# Shaping a minibinder against a Moraxella bovis DUF3168 protein

The target is a DUF3168 domain-containing protein from Moraxella bovis, and the binder is a helical miniprotein of 72 residues.

Target sequence: MDNYFGVGLALTDLLKTLQHQGEPLFRRVDFLQSLNDVSEQRQITPACYVVYRGDTVGDTAGRGERVKVSQRYSVIIAISHSASQINAYDSVQVAGEIIPFVLRQLQGVKVVPYASPLKRVGSDVAGFSNAFSYYPFTFSTDITI

Starting binder: SKFADMLKSEDGPEMSKLFAQYMKSMGSGDKSMKKDLSKEQMKKLKKFIEEFLKEFEFAEADFEMVDDFFNN

Here is the predicted structure of the unmutated complex.
């Protein structure tokens, strides 16, 4: 494993490849430390952000060479309150089509060979600003280090 | 799904527009949109938002925010 966040990077690359009707689904896909890093004044939507949510050590028994670690990543879909720029739908219709499609692409997927299939865990709380809505979906994956 | 059916219904366009106003209201804290809604529109909008939250399995906190918005 060359990078502890390799799953997050590969997940970001996967999300960049998603298409709807022959066009990229997201105008922007970034791997961020926090949504606080987003500039809403320059935000282009629909956007998708991958945020690392931390880990849990799954096996602490003994002094084996390898340790199982569960990592969590949030996939956050950002939508403008105004009309979507990709499909000329309003923001609610875009979210209603985009969210189910993205969840289907991610559920049970092995993003990298060394990580377990993504499993959706817990619901995050939707976030709202004057101009944008943020719909987070958190996934767990296990790696061995 | 029930949300997808509501979105396609005769009321779908109106509810989508009101839901966008709700989202803006949640972001700004300005609840003035409520004074322009009839009792029936409020009831329909609340249900529309609840089905969206249910469809995509959002947290209980989001349902609580909806209840607070429409009941207060």

The target site combines a helical face (V92, A95, G96, I99, P100), a strand bearing Y135 and F137, and loops carrying H81, R120 and the stretch from S123 to N130. The binder meets it mainly with helices 2 and 4 and the loop leading into helix 5. Residues numbered above 72 belong to the target, and all mutations are in the binder.

All structures and binding changes are computed rather than measured, and reflect how a structure prediction model rates each variant's interface.

## F3L, F19Y, K24I and F56Y

Predicted binding for this variant is far weaker than for the starting design, and no reliable pose emerges. Originally, binder F19 rests on target V92, F56 on G96, I99 and P100, and K24 on H81, while F3 grazes V92. The tyrosines may bring hydroxyls onto nonpolar surface, though no mutation can be singled out.

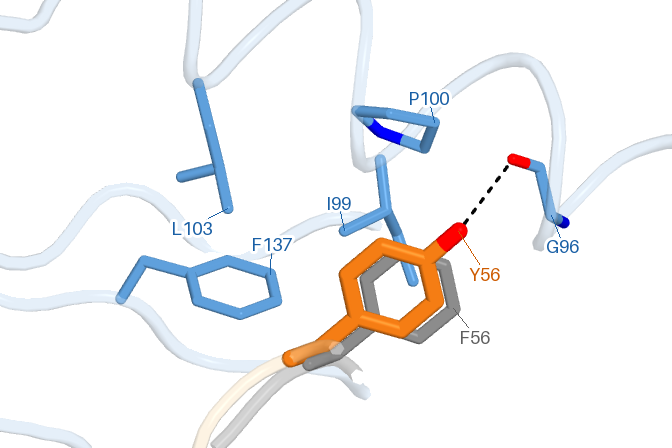
F56Y near target G96, I99 and P100, with the old side chain gray, the new one orange and target residues blue. Throughout, dashed lines are the polar contacts of just the one model drawn; a bond that most other predictions lack is treated as absent in the text.

## K24I, S28L, A59Y and M65H

Here the four mutations greatly diminish predicted binding. Binder S28 had made a backbone hydrogen bond to target N130, and A59 had fitted against S123 and V125. Larger side chains could crowd these loops, but the variant has no dependable pose to confirm it.

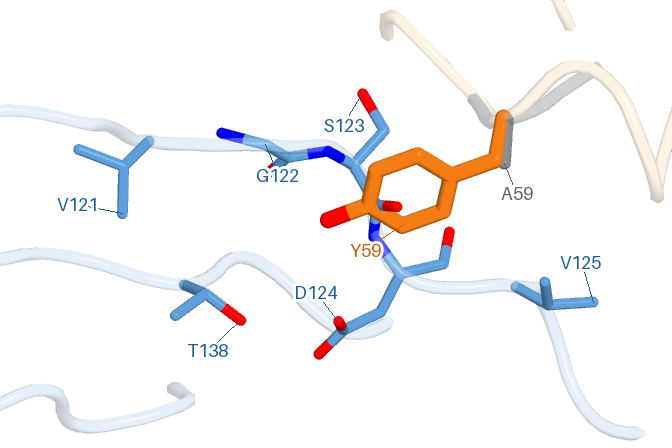
A59Y beside target S123, D124 and V125.

## A61N and D62Y

With this pair, modelled affinity is lower than for the starting design, and the binder's placement becomes uncertain. In helix 5, A61 had brushed target V125, while D62 lay against V125 and A126 and hydrogen-bonded to the A126 backbone. A tyrosine is probably too large to reproduce that close approach.

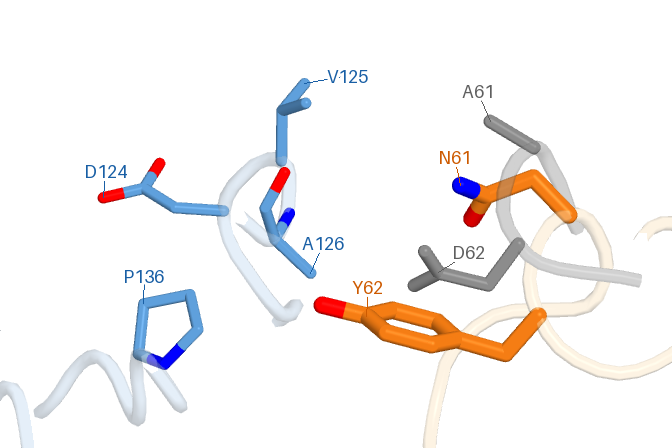
D62Y and A61N near target D124, V125 and A126.

## A4K, S16T, M23Q and D62N

The model suggests that these mutations leave affinity far higher than before, making this the best design so far. Binder M23 had lain against target H81 and F128. Glutamine keeps the F128 contact and adds a hydrogen bond to Y135, suiting a spot that offers both aromatic surface and a polar partner.

N62 hydrogen-bonds to the backbone of target D124 as well as A126. Unlike aspartate, its amide can donate hydrogen bonds and brings no negative charge near D124. T16 sits more firmly on V92 than serine did. The gain belongs to the set, and comes despite K4 approaching the like-charged target R104 and binder E57 losing its salt bridge to R120.

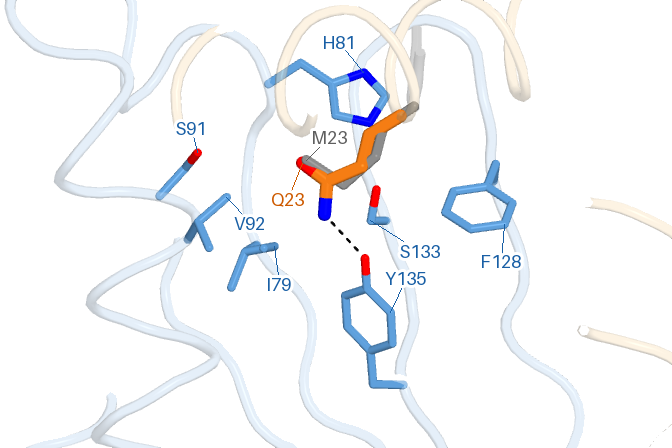
M23Q among target H81, F128 and Y135.

## M65E and V66A

The computed outcome is positive for binding, and both mutations are carried into the new best design so far. Binder M65 had come to rest on target F128, which glutamate only skims, and position 66 has no lasting contact either way.

Elsewhere, binder F56 gains contact with target A95, F58 with A126 and A59 with V125, while N62 gives up its bond to D124. The benefit may be indirect, with a changed helix 5 letting its neighbors settle.

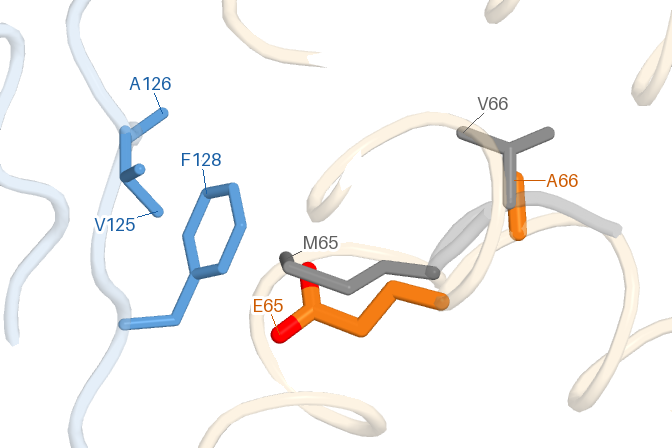
M65E and V66A with target V125, A126 and F128.

## F3M and T16V

In this variant, the binder's predicted hold is essentially unchanged, so neither mutation is kept. V16 preserves threonine's contact with target V92 and adds D90, whereas M3 trades phenylalanine's packing on A95 for a glancing touch on G96. Small gains and losses may cancel.

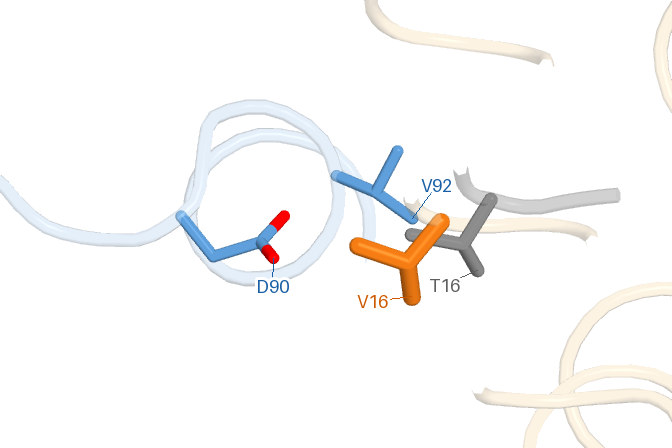
T16V beside target D90 and V92.

## G27Y and N62D

Expected binding strength falls far below that of the best design so far, with no convincing pose. Binder G27 had passed close to target F128, S129 and N130, where a tyrosine may lack room. N62D also returns a negative charge to the vicinity of target D124, so either could be responsible.

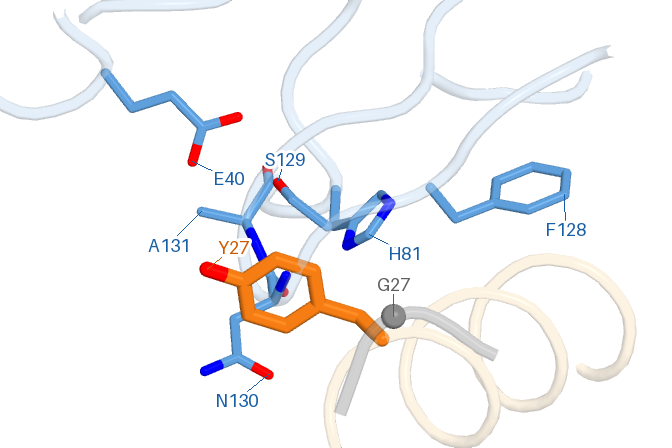
G27Y near target F128, S129 and N130.

## T16R, F56M, E57D and F58A

Together, these mutations sharply diminish modelled binding. Binder F58 had spanned target D124, A126, Y135 and F137, and alanine holds none of them. M56 touches I99 and Y135 but lacks the F56 contacts with A95 and P100.

Polar contacts are plentiful: R16 forms a salt bridge with target D90, D57 pairs with R120 as E57 does in the best design so far, and Q23 gains hydrogen bonds to S91 and S133. Such pairings apparently cannot replace the buried aromatic rings.

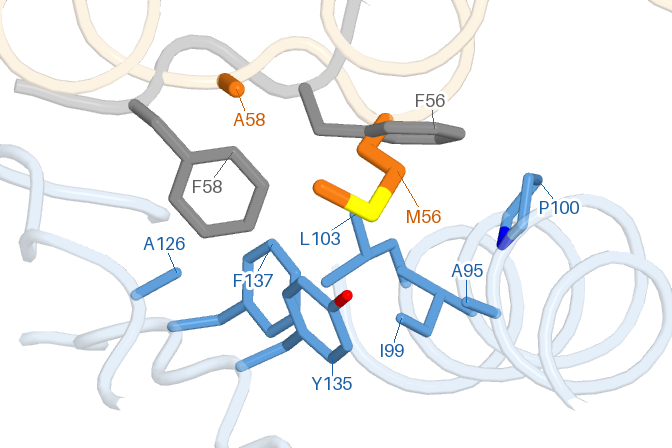
F56M and F58A with target I99, P100, A126, Y135 and F137.

## A20L, G27Q, S28L and E65M

Predicted affinity is much lower for this combination, and the model cannot place the binder with confidence. Three small helix 2 residues grow at once: A20 near target S91, G27 beside F128 to N130, and S28 at N130. Crowding is plausible, since helix 2 must approach closely to make its backbone bond to N130.

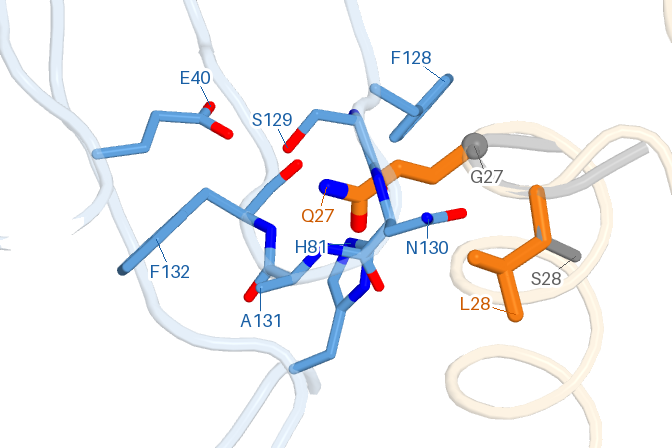
G27Q and S28L near target F128, S129 and N130.

## K24F and F52H

The model suggests that this pair leaves affinity far lower than before, without a trustworthy pose. Binder K24 had lain along target H81, and F52 against A95 and Y135. Histidine is smaller and more polar than F52, while phenylalanine may fit poorly where a flexible lysine served.

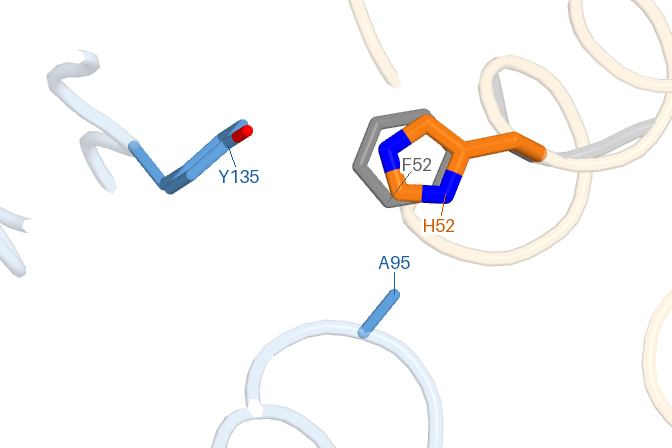
F52H beside target A95 and Y135.

## F52L, F58Y, A61M and N62Q

The computed result is strongly negative for binding, and no firm pose remains. L52 removes the ring that met target A95 and Y135, Y58 adds a hydroxyl near Y135 and F137, and M61 adds bulk at V125. Q62 may overreach the A126 backbone. Even conservative changes seem hard to accommodate together here.

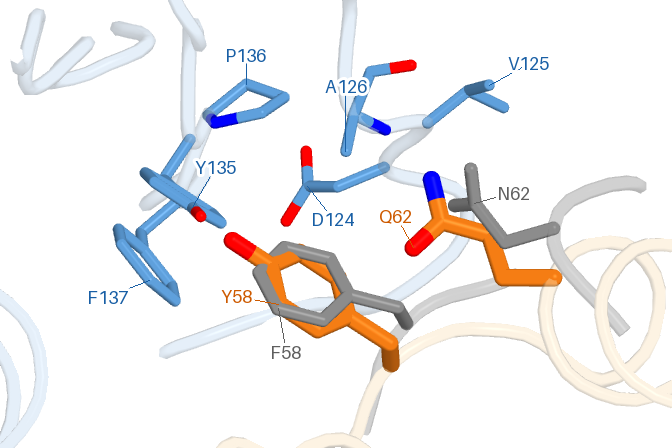
F58Y and N62Q near target A126, Y135 and F137.

## L7M, K17R, A59D and E65M

In this variant, the modelled hold on the target is weaker. M7 packs more closely on target V92 and G96, D59 adds a hydrogen bond to S123, R17 stays out of contact and M65 only brushes the loop. However, binder F58 loses A126 and A61 loses V125. Aspartate beside the acidic D124 may unsettle this region, or restoring M65 may undo part of the earlier gain.

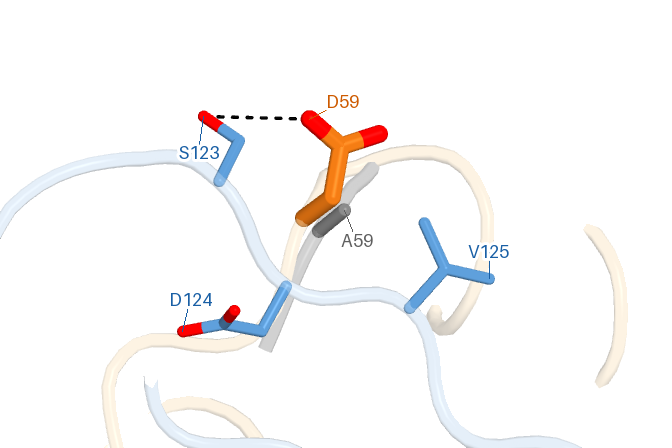
A59D against target S123, D124 and V125.

## F3I, Q23M, F58I and N62D

Predicted binding strength is far below that of the best design so far, and the pose is unresolved. Methionine cannot make Q23's hydrogen bond to target Y135, and D62 loses the amide. The isoleucines replace rings that met A95 (F3) and Y135 and F137 (F58). Polar and nonpolar anchors probably suffer together.

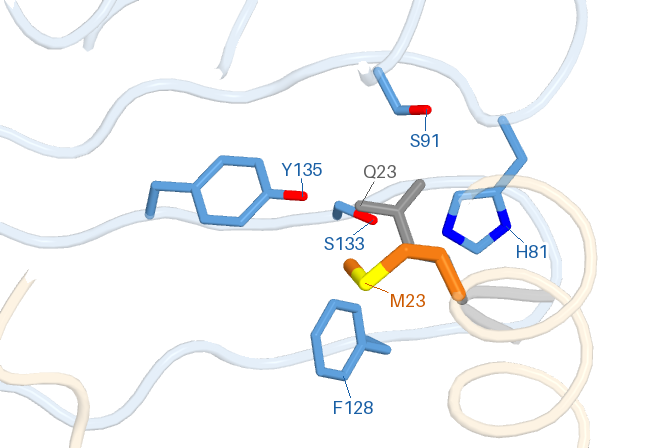
Q23M among target H81, F128 and Y135.

## L7T and N62W

Here computed binding is greatly diminished, leaving no credible pose. Binder L7 had only grazed target V92 and G96, though it may support the binder's own fold. Tryptophan at 62, like tyrosine earlier, seems too bulky for asparagine's snug position on V125 and A126.

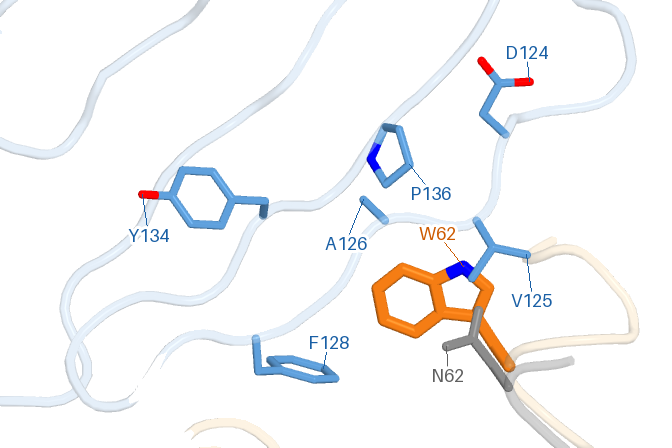
N62W near target D124, V125 and A126.

## T16L, K24T, F56R and F58G

Expected affinity is much lower with these four, and the binder finds no assured position. R56 puts a charge where phenylalanine covered target A95, I99 and P100, near the positive R120, and G58 removes the other ring. This probably outweighs the changes against V92 and H81.

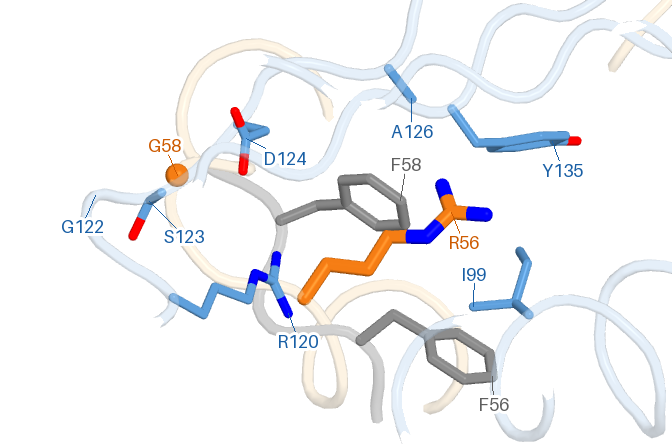
F56R and F58G near target I99, R120 and Y135.

## F3S, F52Y, E57A and E65D

The model suggests that these mutations leave affinity far lower, with the pose in doubt. Binder F3 and F52 had both rested on target A95, so S3 and Y52 make its cover more polar. A57 cannot form the salt bridge to R120. Their separate effects remain unknown.

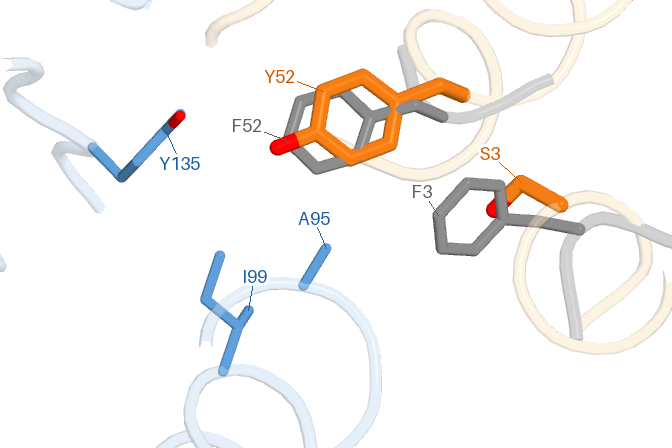
F52Y and F3S near target A95, I99 and Y135.

## N62D and E64S

The computed outcome is strongly negative for binding, and no reliable pose is found. Binder E64 had no lasting target contact, so suspicion falls on the loss of N62's amide at the A126 backbone, beside acidic D124. The starting design does dock with D62, however, and an indirect effect of E64S cannot be excluded.

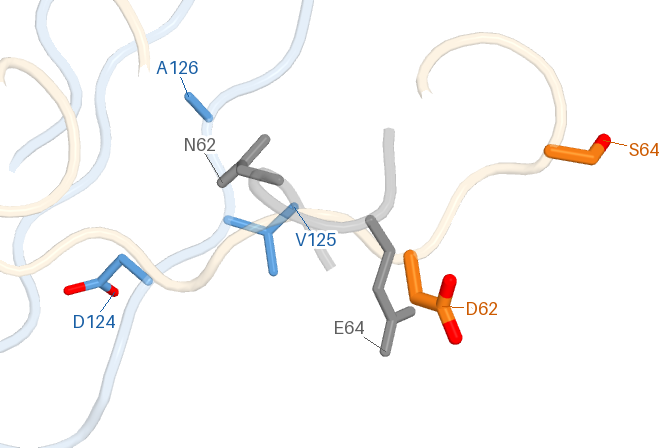
N62D and E64S with target D124, V125 and A126.

## What this target wants from a binder

The best design overall carries A4K, S16T, M23Q, D62N, M65E and V66A. It has a confidently modelled interface and is predicted to bind far better than the start.

Final binder: SKFKDMLKSEDGPEMTKLFAQYQKSMGSGDKSMKKDLSKEQMKKLKKFIEEFLKEFEFAEANFEEADDFFNN

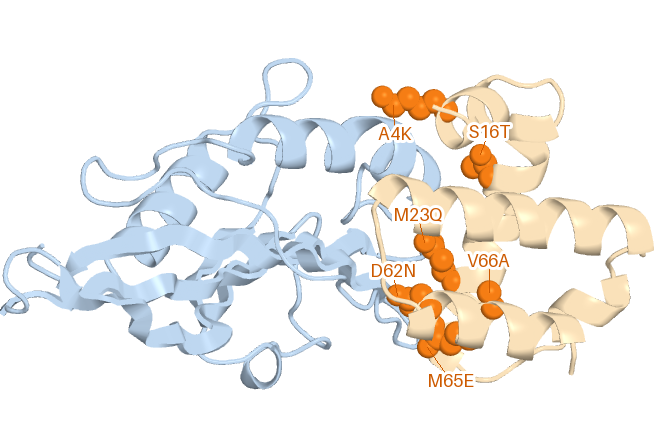
The final complex, with the target pale blue, the binder pale orange and side chains that differ from the start as orange spheres.

The predictions favor phenylalanine at binder positions 52, 56 and 58, covering target A95, I99, P100, Y135 and F137. Around these rings they favor neutral amides: Q23 bonding to Y135 and N62 to the A126 backbone. At the edges, threonine or valine at 16 meets V92, K24 lies along H81, and E57 can pair with R120.

They also favor small residues at binder positions 27, 28, 59 and 61, close to the target's loops, and E65 together with A66. Since mutations always came in groups, each preference is an inference. The changes to avoid appear to be shrinking the central rings or making them polar, adding bulk against the loops, and placing negative charge beside target D124.